# Nanobody variants against a Planctomycetia plasmid stabilization system protein

Target, a plasmid stabilization system protein from Planctomycetia: MPRSPRFHPLFTVDVLQSADWYESKAVGLGVGFTHEVETGIEALLSDPERRSNFHYGFRYWPIQRFPHLILYDVTPSEVLLFGVMHPSQEPSQWIARLG

Starting nanobody, numbered sequentially along the chain: QWQLVESGGGLVQAGGSLRLSCTASGFTYPIYVMAWYRQTAGNEREWVAFIYLSGLAYYAKSVKGRFTISRDNAKNTVYLQMNSLKPEDTAVYYCATYNKDPDTGQYEIYWGQGTPVTVSS

Folding the sequences together gives this model.
């Protein structure tokens, strides 16, 4: 049975804040961003241990077309989705989400 | 001014069903995500399900296969169909959405007042 997701409350805030920024640059670009995040979530849920990169204590899943990374970790039964980060951002706020 | 109006909570026997609904109004910006959370006494709010504007939905492990989230985008209404209810599902259920605060320009979580659900054994 595939692992179930568990979303940190601020995960969706990350997504919508970036999507809003992209939409301000070009009509439809924010919608495109949310689509690629959704595609990335589906891909990582299908093979969550494919990425073993533990930089700052997260696993990272790159999303298509955009430089952003989905930040997550894995337990035996769940995939913990912490946030969406641009690689140039200082990671401390996302590190704080690792309870 | 915004509102999240919840309904459908109540008392039900184990194995029964309830359907919760929540209508969002008065938000300045489009509602891309609607969600359900729940809270038991002495604990933090627990995520139950998300639904995106596209209809893509995700569920917590404890409810997957028993609960179904859906939305009517024309009415800005989200539903939670709760089947095969267990006493462990007893909680106050909160509708939530994510919207931009027009004063700060930042996205925040907005909460309904909650609708209590009690599942008796």
């Amino acid at each position: 049975m595939p692992r179930s997701p568990r979303f940190h409350p601020l995960f969706t805030v990350d997504v919508l804040q970036s999507a809003d920024w992209y939409e301000s640059k070009a009509v439809g670009l924010g919608v495109g961003f949310t689509h690629e995040v959704e595609t990335g979530i589906e891909a990582l849920l299908s093979d969550p241990e494919r990425r073993s990169n533990f930089h700052y204590g997260f696993r990272y899943w790159p999303i298509q077309r955009f430089p952003h990374l989905i930040l997550y970790d894995v337990t035996p039964s769940e995939v913990l989705l912490f946030g969406v980060m641009h690689p140039s951002q200082e990671p401390s706020q996302w590190i704080a989400r690792l309870g | 001014q915004w509102q999240l109006v919840e309904s459908g909570g109540g008392l039900v026997q184990a194995g029964g069903s309830l359907r919760l609904s929540c209508t969002a109004s008065g938000f300045t910006y489009p509602i891309y995500v609607m969600a359900w959370y729940r809270q038991t006494a002495g604990n933090e709010r627990e995520w139950v399900a998300f639904i995106y504007l596209s209809g893509l939905a995700y569920y917590a492990k404890s409810v997957k296969g028993r609960f179904t989230i859906s939305r009517d985008n024309a009415k800005n209404t989200v539903y939670l169909q709760m089947n095969s209810l267990k006493p462990e599902d007893t909680a106050v259920y909160y509708c939530a959405t994510y919207n931009k605060d027009p004063d700060t320009g930042q996205y925040e979580i907005y909460w309904g007042q909650g609708t209590p659900v009690t599942v008796s054994s």

All structures and binding effects described here were predicted, not measured.

## 1. Y107→M

In the starting binder, the first reference, CDR3 residue Y107 lay against target L16, Q17 and D20, with a backbone hydrogen bond to Q17. According to the model, Y107→M likely diminished binding. The mutant could not be placed reliably; methionine may cover this helical surface less well than a ring.

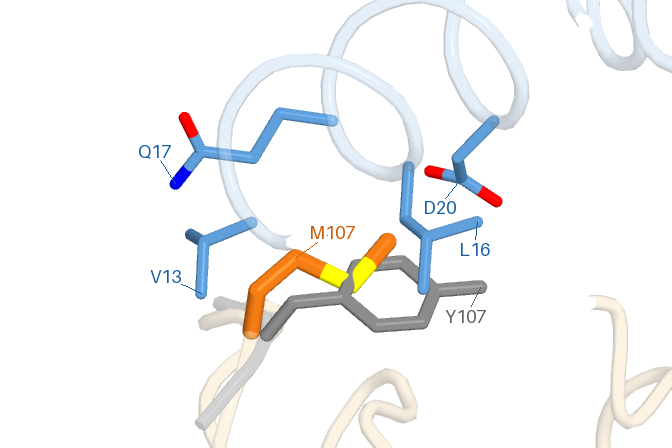
Y107→M beside target L16, Q17 and D20, with the old side chain gray, the new one orange and target residues blue. Throughout, dashed lines are the polar contacts of just the one model drawn; the text counts only contacts that most of the models share.

## 2. Y52→R

Binder Y52, in CDR2, rested against target E38. Compared with the reference, Y52→R was predicted to reduce affinity. No dependable structure emerged, but the result suggested that a ring suited this site better than a flexible cation, despite the nearby glutamate.

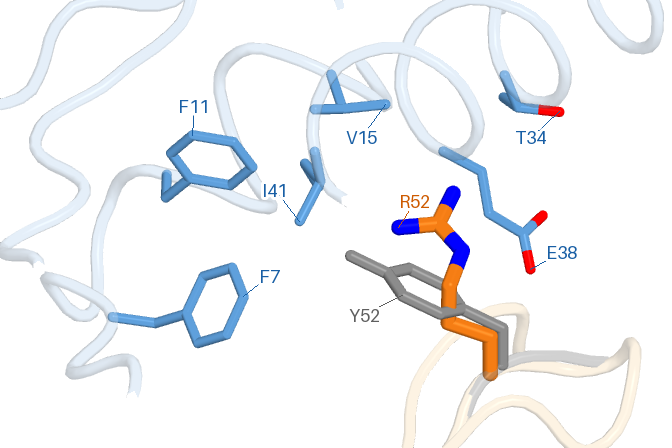
Y52→R near target T34, E38 and I41.

## 3. V33→L and L56→F

Binder V33 (CDR1) touched target T12, and L56 (CDR2) touched target E38. With V33→L and L56→F, the binder was expected to bind less tightly. Its placement was uncertain, and either larger side chain could have crowded the interface.

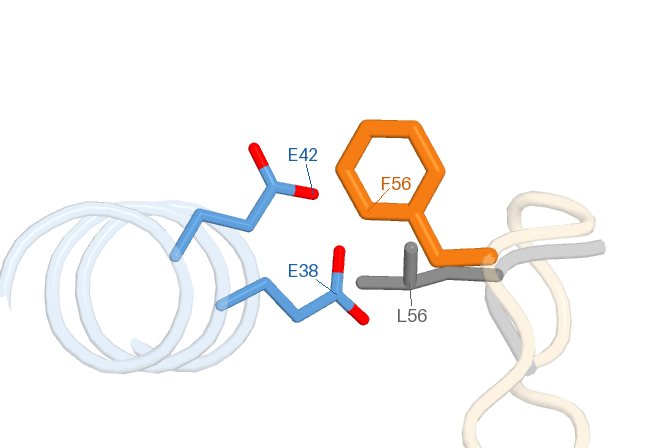
L56→F beside target E38 and E42.

## 4. L56→I and Y107→L

Binder L56 contacted target E38, while Y107 covered target L16, Q17 and D20. Where L56→I and Y107→L were made, predicted affinity fell sharply. The new contacts were unresolved. Losing the ring was a plausible cause, as in mutant 1, although isoleucine may have contributed.

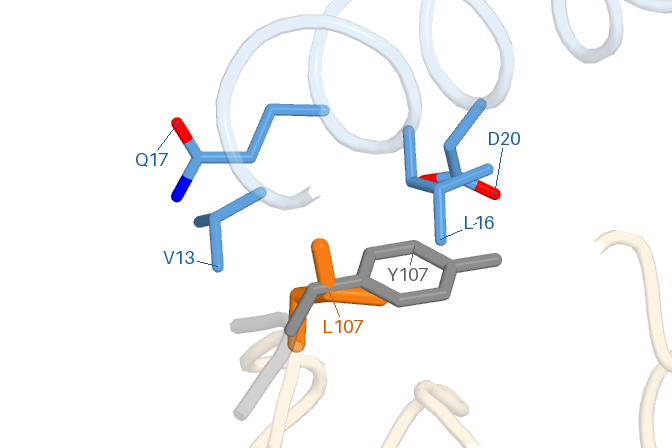
Y107→L beside target L16, Q17 and D20.

## 5. V33→P and Q106→R

Binder V33 touched target T12, and Q106 (CDR3) hydrogen-bonded to target Q17. According to the model, V33→P with Q106→R likely had little effect on binding. P33 reached target T12 and L16, whereas R106 only grazed Q17. Binder Y37 and F50 gained contacts with target P9 and T12, respectively, so added packing may have offset the lost hydrogen bond. Neither substitution was kept.

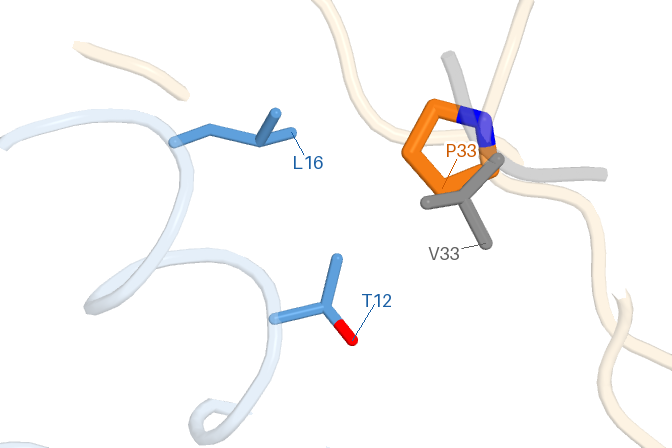
V33→P beside target T12 and L16.

## 6. N99→Y and I109→L

Neither N99 nor I109, both in the binder's CDR3, touched the target consistently. Compared with the reference, N99→Y with I109→L was predicted to enhance affinity greatly, and this mutant became the reference.

The new residues also lacked steady contacts. However, binder Y32 (CDR1) gained packing against target V15 and T34 and a hydrogen bond to E38, while framework K61 left target S4. The benefit was probably indirect, perhaps through loop shape, and could not be assigned to either substitution.

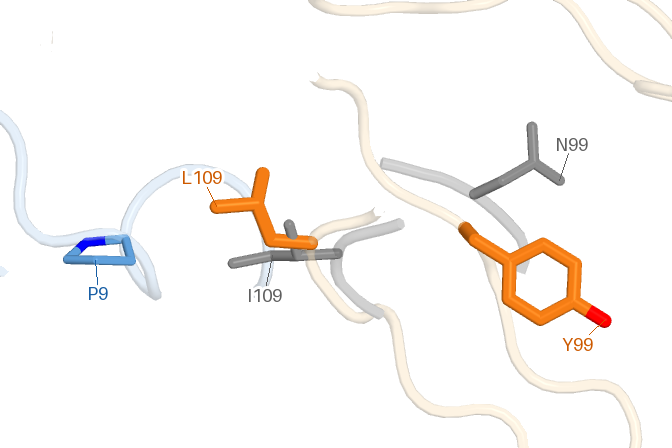
N99→Y and I109→L, shown with target P9.

## 7. V33→L and L56→F

In the new reference, binder V33 touched target T12, and L56 touched target E38 and E42. With V33→L and L56→F, the binder was expected to bind much less tightly. Both positions kept their partners, so the contacts did not explain the loss.

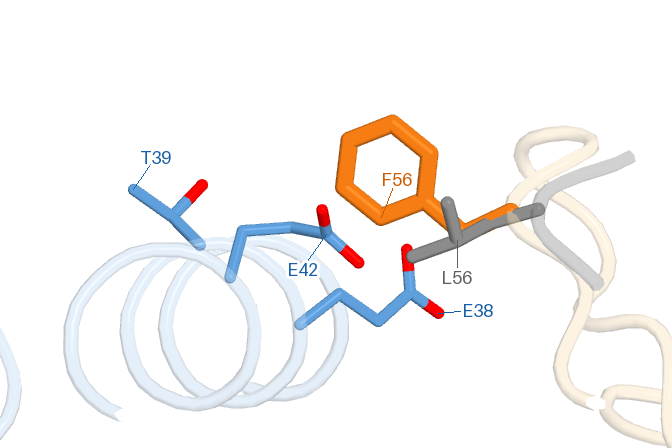
L56→F beside target E38, T39 and E42.

## 8. Y98→I and G105→S

In CDR3, Y98 lay against target T12, V13 and L16 and hydrogen-bonded to the P9 backbone, while binder G105 brushed target Q17. Where Y98→I and G105→S were made, predicted affinity dropped steeply. No reliable complex was obtained. Glycine permits unusual backbone angles that the loop may have needed, but its role was not isolated.

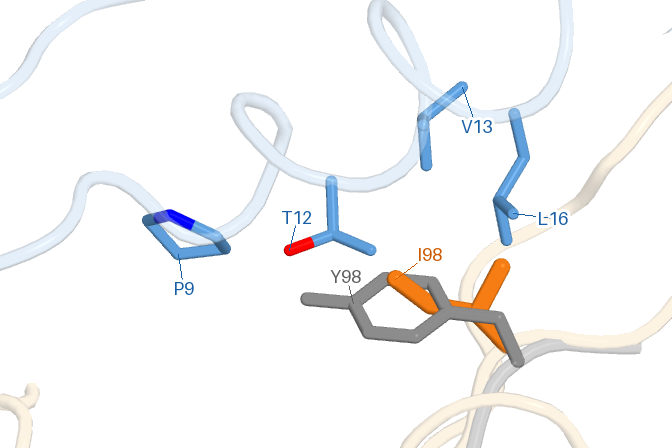
Y98→I among target P9, T12, V13 and L16.

## 9. Y98→R and G105→D

Binder Y98 occupied the largely nonpolar patch around target V13, and G105 skimmed target Q17. According to the model, Y98→R with G105→D likely diminished binding greatly. The binding geometry was uncertain. A charge on that patch, loss of the glycine, or both could have been responsible.

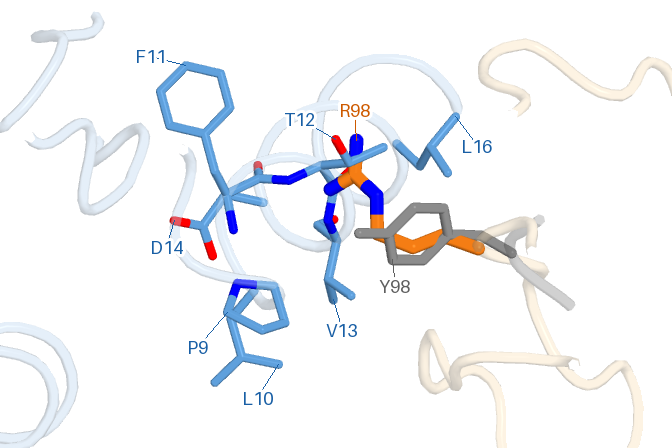
Y98→R laid onto the reference pose, near target P9, T12, V13 and L16.

## 10. V33→I and Y58→F

Binder V33 touched target T12; Y58 (CDR2) contacted target P5, F7, I41 and L45 and hydrogen-bonded to E42. Compared with the reference, V33→I with Y58→F was predicted to reduce affinity markedly.

Both residues kept their packing, but F58 lacked the hydroxyl that bonded to E42. Binder Y32 gained target V31 but lost V15 and its hydrogen bond to E38, and binder Q106 lost its bond to Q17. The missing hydroxyl or extra bulk at position 33 may have shifted the interface.

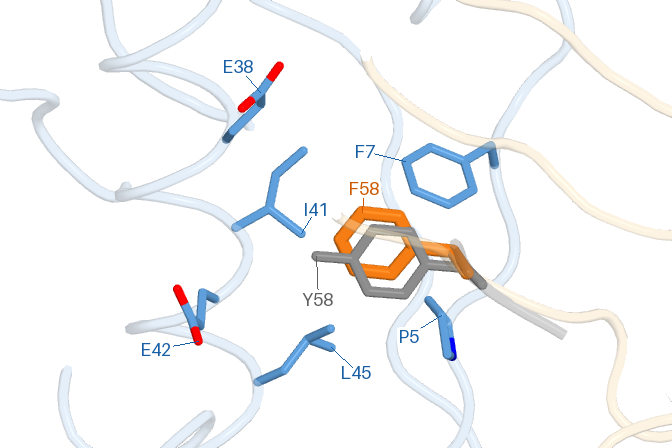
Y58→F among target P5, F7, I41, E42 and L45.

## 11. K100→H and G105→I

Binder K100 (CDR3) formed a salt bridge with target D20, and G105 lay just within reach of target Q17. With K100→H and G105→I, the binder was expected to bind far less tightly. Its contacts could not be established. Mostly neutral histidine would replace lysine's charge poorly, and isoleucine may have strained the loop.

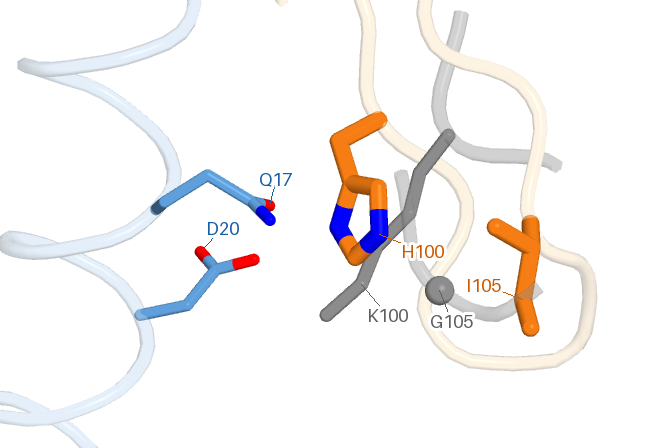
K100→H and G105→I laid onto the reference pose, near target Q17 and D20.

## 12. Q106→S and Y107→L

Binder Q106 hydrogen-bonded to target Q17; Y107 covered target V13, L16, Q17 and D20, hydrogen-bonding to the last. Where Q106→S and Y107→L were made, predicted affinity fell substantially. No trustworthy arrangement emerged. Leucine offers neither ring nor hydroxyl, a likely cost consistent with mutants 1 and 4.

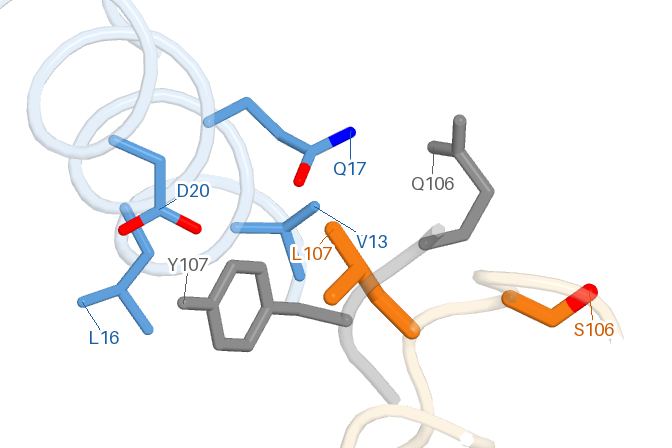
Q106→S and Y107→L laid onto the reference pose, near target V13, L16, Q17 and D20.

## 13. Y29→N and V33→I

In CDR1, Y29 had no persistent partner and V33 touched target T12. According to the model, Y29→N with V33→I likely weakened binding greatly. I33 retained T12, but binder Y32 lost target V15. The same loss in mutant 10 hinted that isoleucine disturbed its neighbor, although Y29→N could also have mattered.

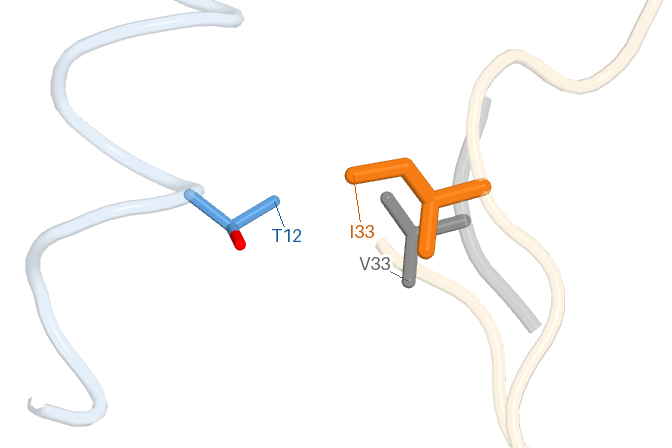
V33→I beside target T12.

## 14. Y98→P

Binder Y98 contacted target T12, V13 and L16 and hydrogen-bonded to the P9 backbone. Compared with the reference, Y98→P was predicted to enhance affinity, and it was carried forward.

Proline kept the packing without the hydrogen bond. Binder F50, K61 and L109 gained contacts with target T12, S4 and P9, respectively. Meanwhile, binder Y32 and Q106 lost their hydrogen bonds, and K100 its salt bridge. The compact, rigid ring may have allowed a closer fit that outweighed these polar interactions.

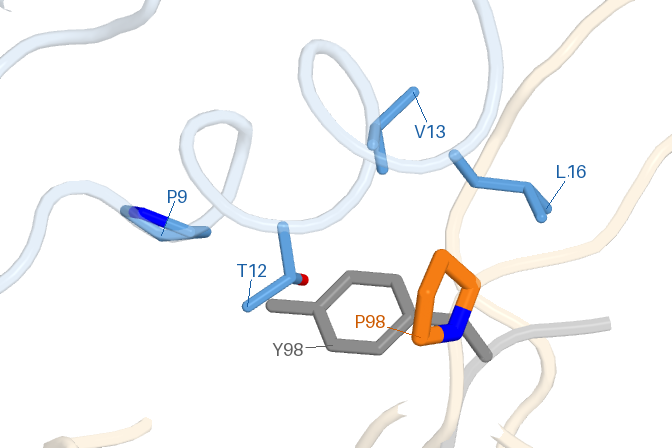
Y98→P among target P9, T12, V13 and L16.

## 15. Y52→F and P98→V

Binder Y52 touched target E38 and I41, and P98 touched target T12, V13 and L16. With Y52→F and P98→V, the binder was expected to bind about as tightly, and the reference stood. Both positions kept their partners, suggesting that nonpolar packing sufficed. Binder Y29 gained target L16 and binder Y32 gained target A19 and G30, while L109 lost target V13.

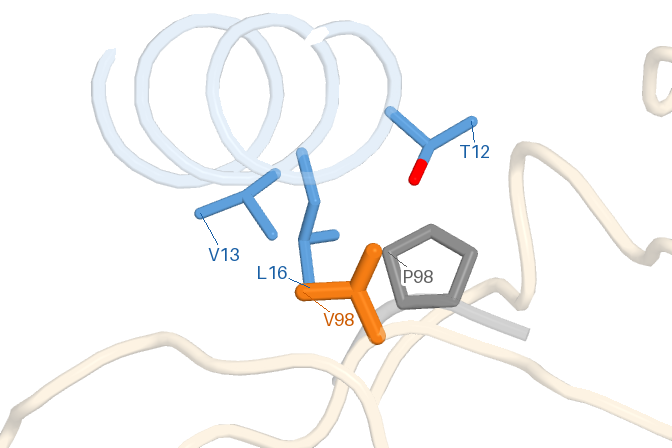
P98→V beside target T12, V13 and L16.

## 16. Y52→F and E108→K

Binder Y52 rested on target E38 and I41, while E108 (CDR3) grazed target V13. Where Y52→F and E108→K were made, predicted affinity climbed, and this mutant became the reference.

Contacts at both positions were unchanged. Binder Y29 and Y32 made the same gains as in mutant 15, while Y58 lost target P5. This recurrence suggested that F52 helped CDR1 settle, although lysine might also have suited the acidic target better than glutamate. Neither substitution was tested alone.

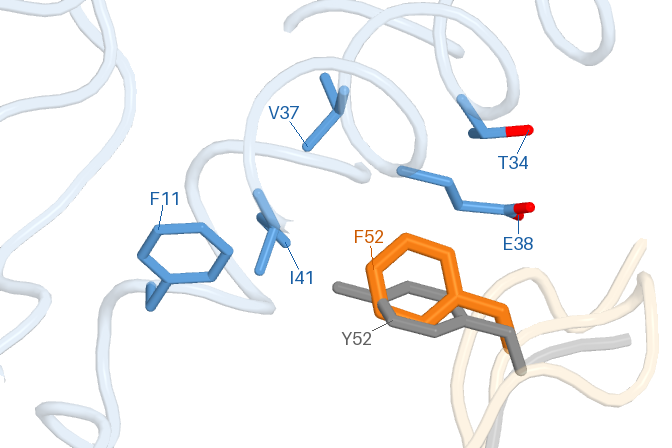
Y52→F near target T34, E38 and I41.

## 17. L56→K

Binder L56 lay against target E38 and E42. According to the model, L56→K likely left binding about the same, and it was not kept. K56 contacted E42 and formed a salt bridge with it but left E38, so the ion pair may only have compensated for lost packing.

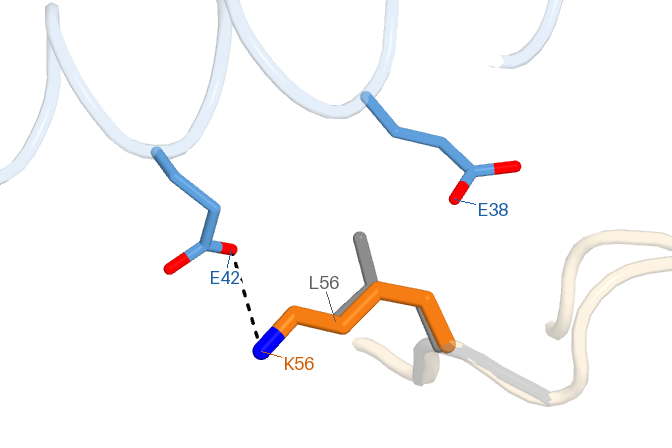
L56→K beside target E38 and E42.

## 18. P98→V and Q106→R

Binder P98 contacted target T12, V13 and L16, whereas Q106 now had no steady partner. Compared with the reference, P98→V with Q106→R was predicted to reduce affinity. V98 kept the packing and R106 remained unengaged. Binder L109 lost target V13, as in mutant 15, suggesting that proline helped position it, though arginine's effect could not be separated.

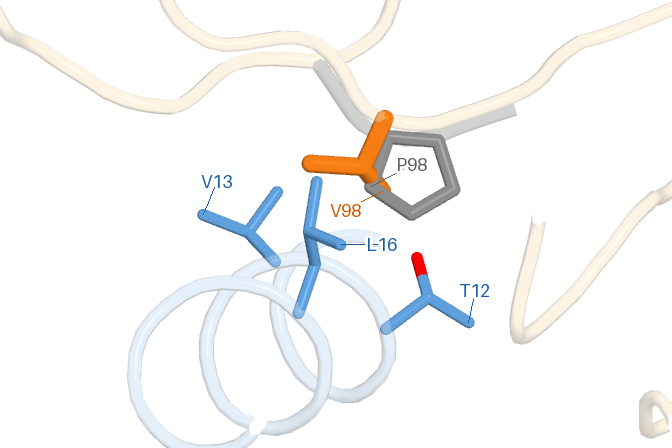
P98→V beside target T12, V13 and L16.

## 19. K108→R and L109→I

Binder K108 brushed target V13, and L109 contacted target P9 and V13. With K108→R and L109→I, the binder was expected to bind about as tightly, and the reference stood. R108 remained peripheral, I109 kept only P9, and binder Y58 regained target P5. Conserved charge and hydrophobicity probably limited the effect.

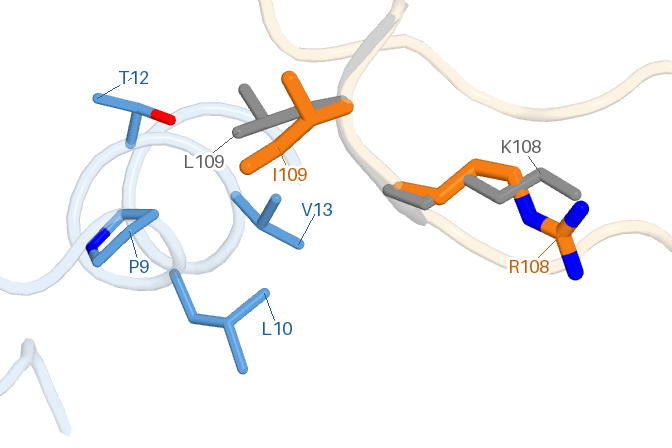
K108→R and L109→I near target P9 and V13.

## Final design and predicted preferences

Mutant 16 was the best overall and was predicted to bind far better than the start. It carried Y52→F, Y98→P, N99→Y, E108→K and I109→L.

Final sequence: QWQLVESGGGLVQAGGSLRLSCTASGFTYPIYVMAWYRQTAGNEREWVAFIFLSGLAYYAKSVKGRFTISRDNAKNTVYLQMNSLKPEDTAVYYCATPYKDPDTGQYKLYWGQGTPVTVSS

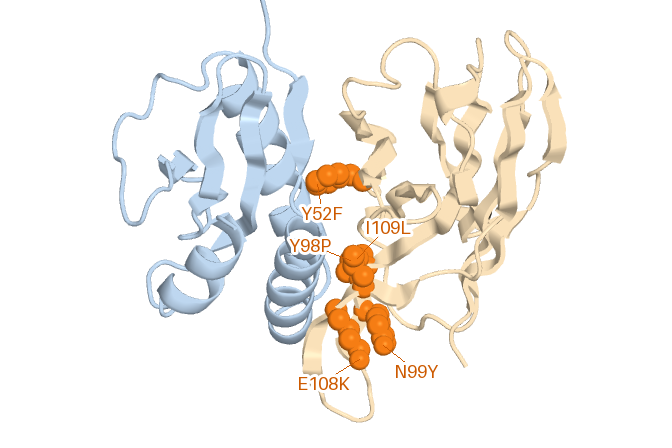
The final complex, with the target pale blue, the binder pale orange and side chains differing from the start as orange spheres.

The predictions favored aromatic and compact nonpolar side chains against the target's helices. Along target P9–D20, these were binder Y107, hydrogen-bonded to D20, proline at 98, a small residue at 33 and an aliphatic one at 109. Along target G30–L45, they were binder Y32, a ring at 52 and Y58, with binder S54 and Y58 hydrogen-bonding to E38 and E42, respectively. Binder W47 and F50 covered target F7, and position 56 accepted leucine or lysine.

The predictions disfavored replacing Y107 with nonaromatic residues or placing arginine at 52. On the evidence of paired substitutions only, they also disfavored enlarging V33, placing phenylalanine at 56 or 58, putting arginine at 98 and replacing G105. Overall, close packing appeared to matter more than salt bridges.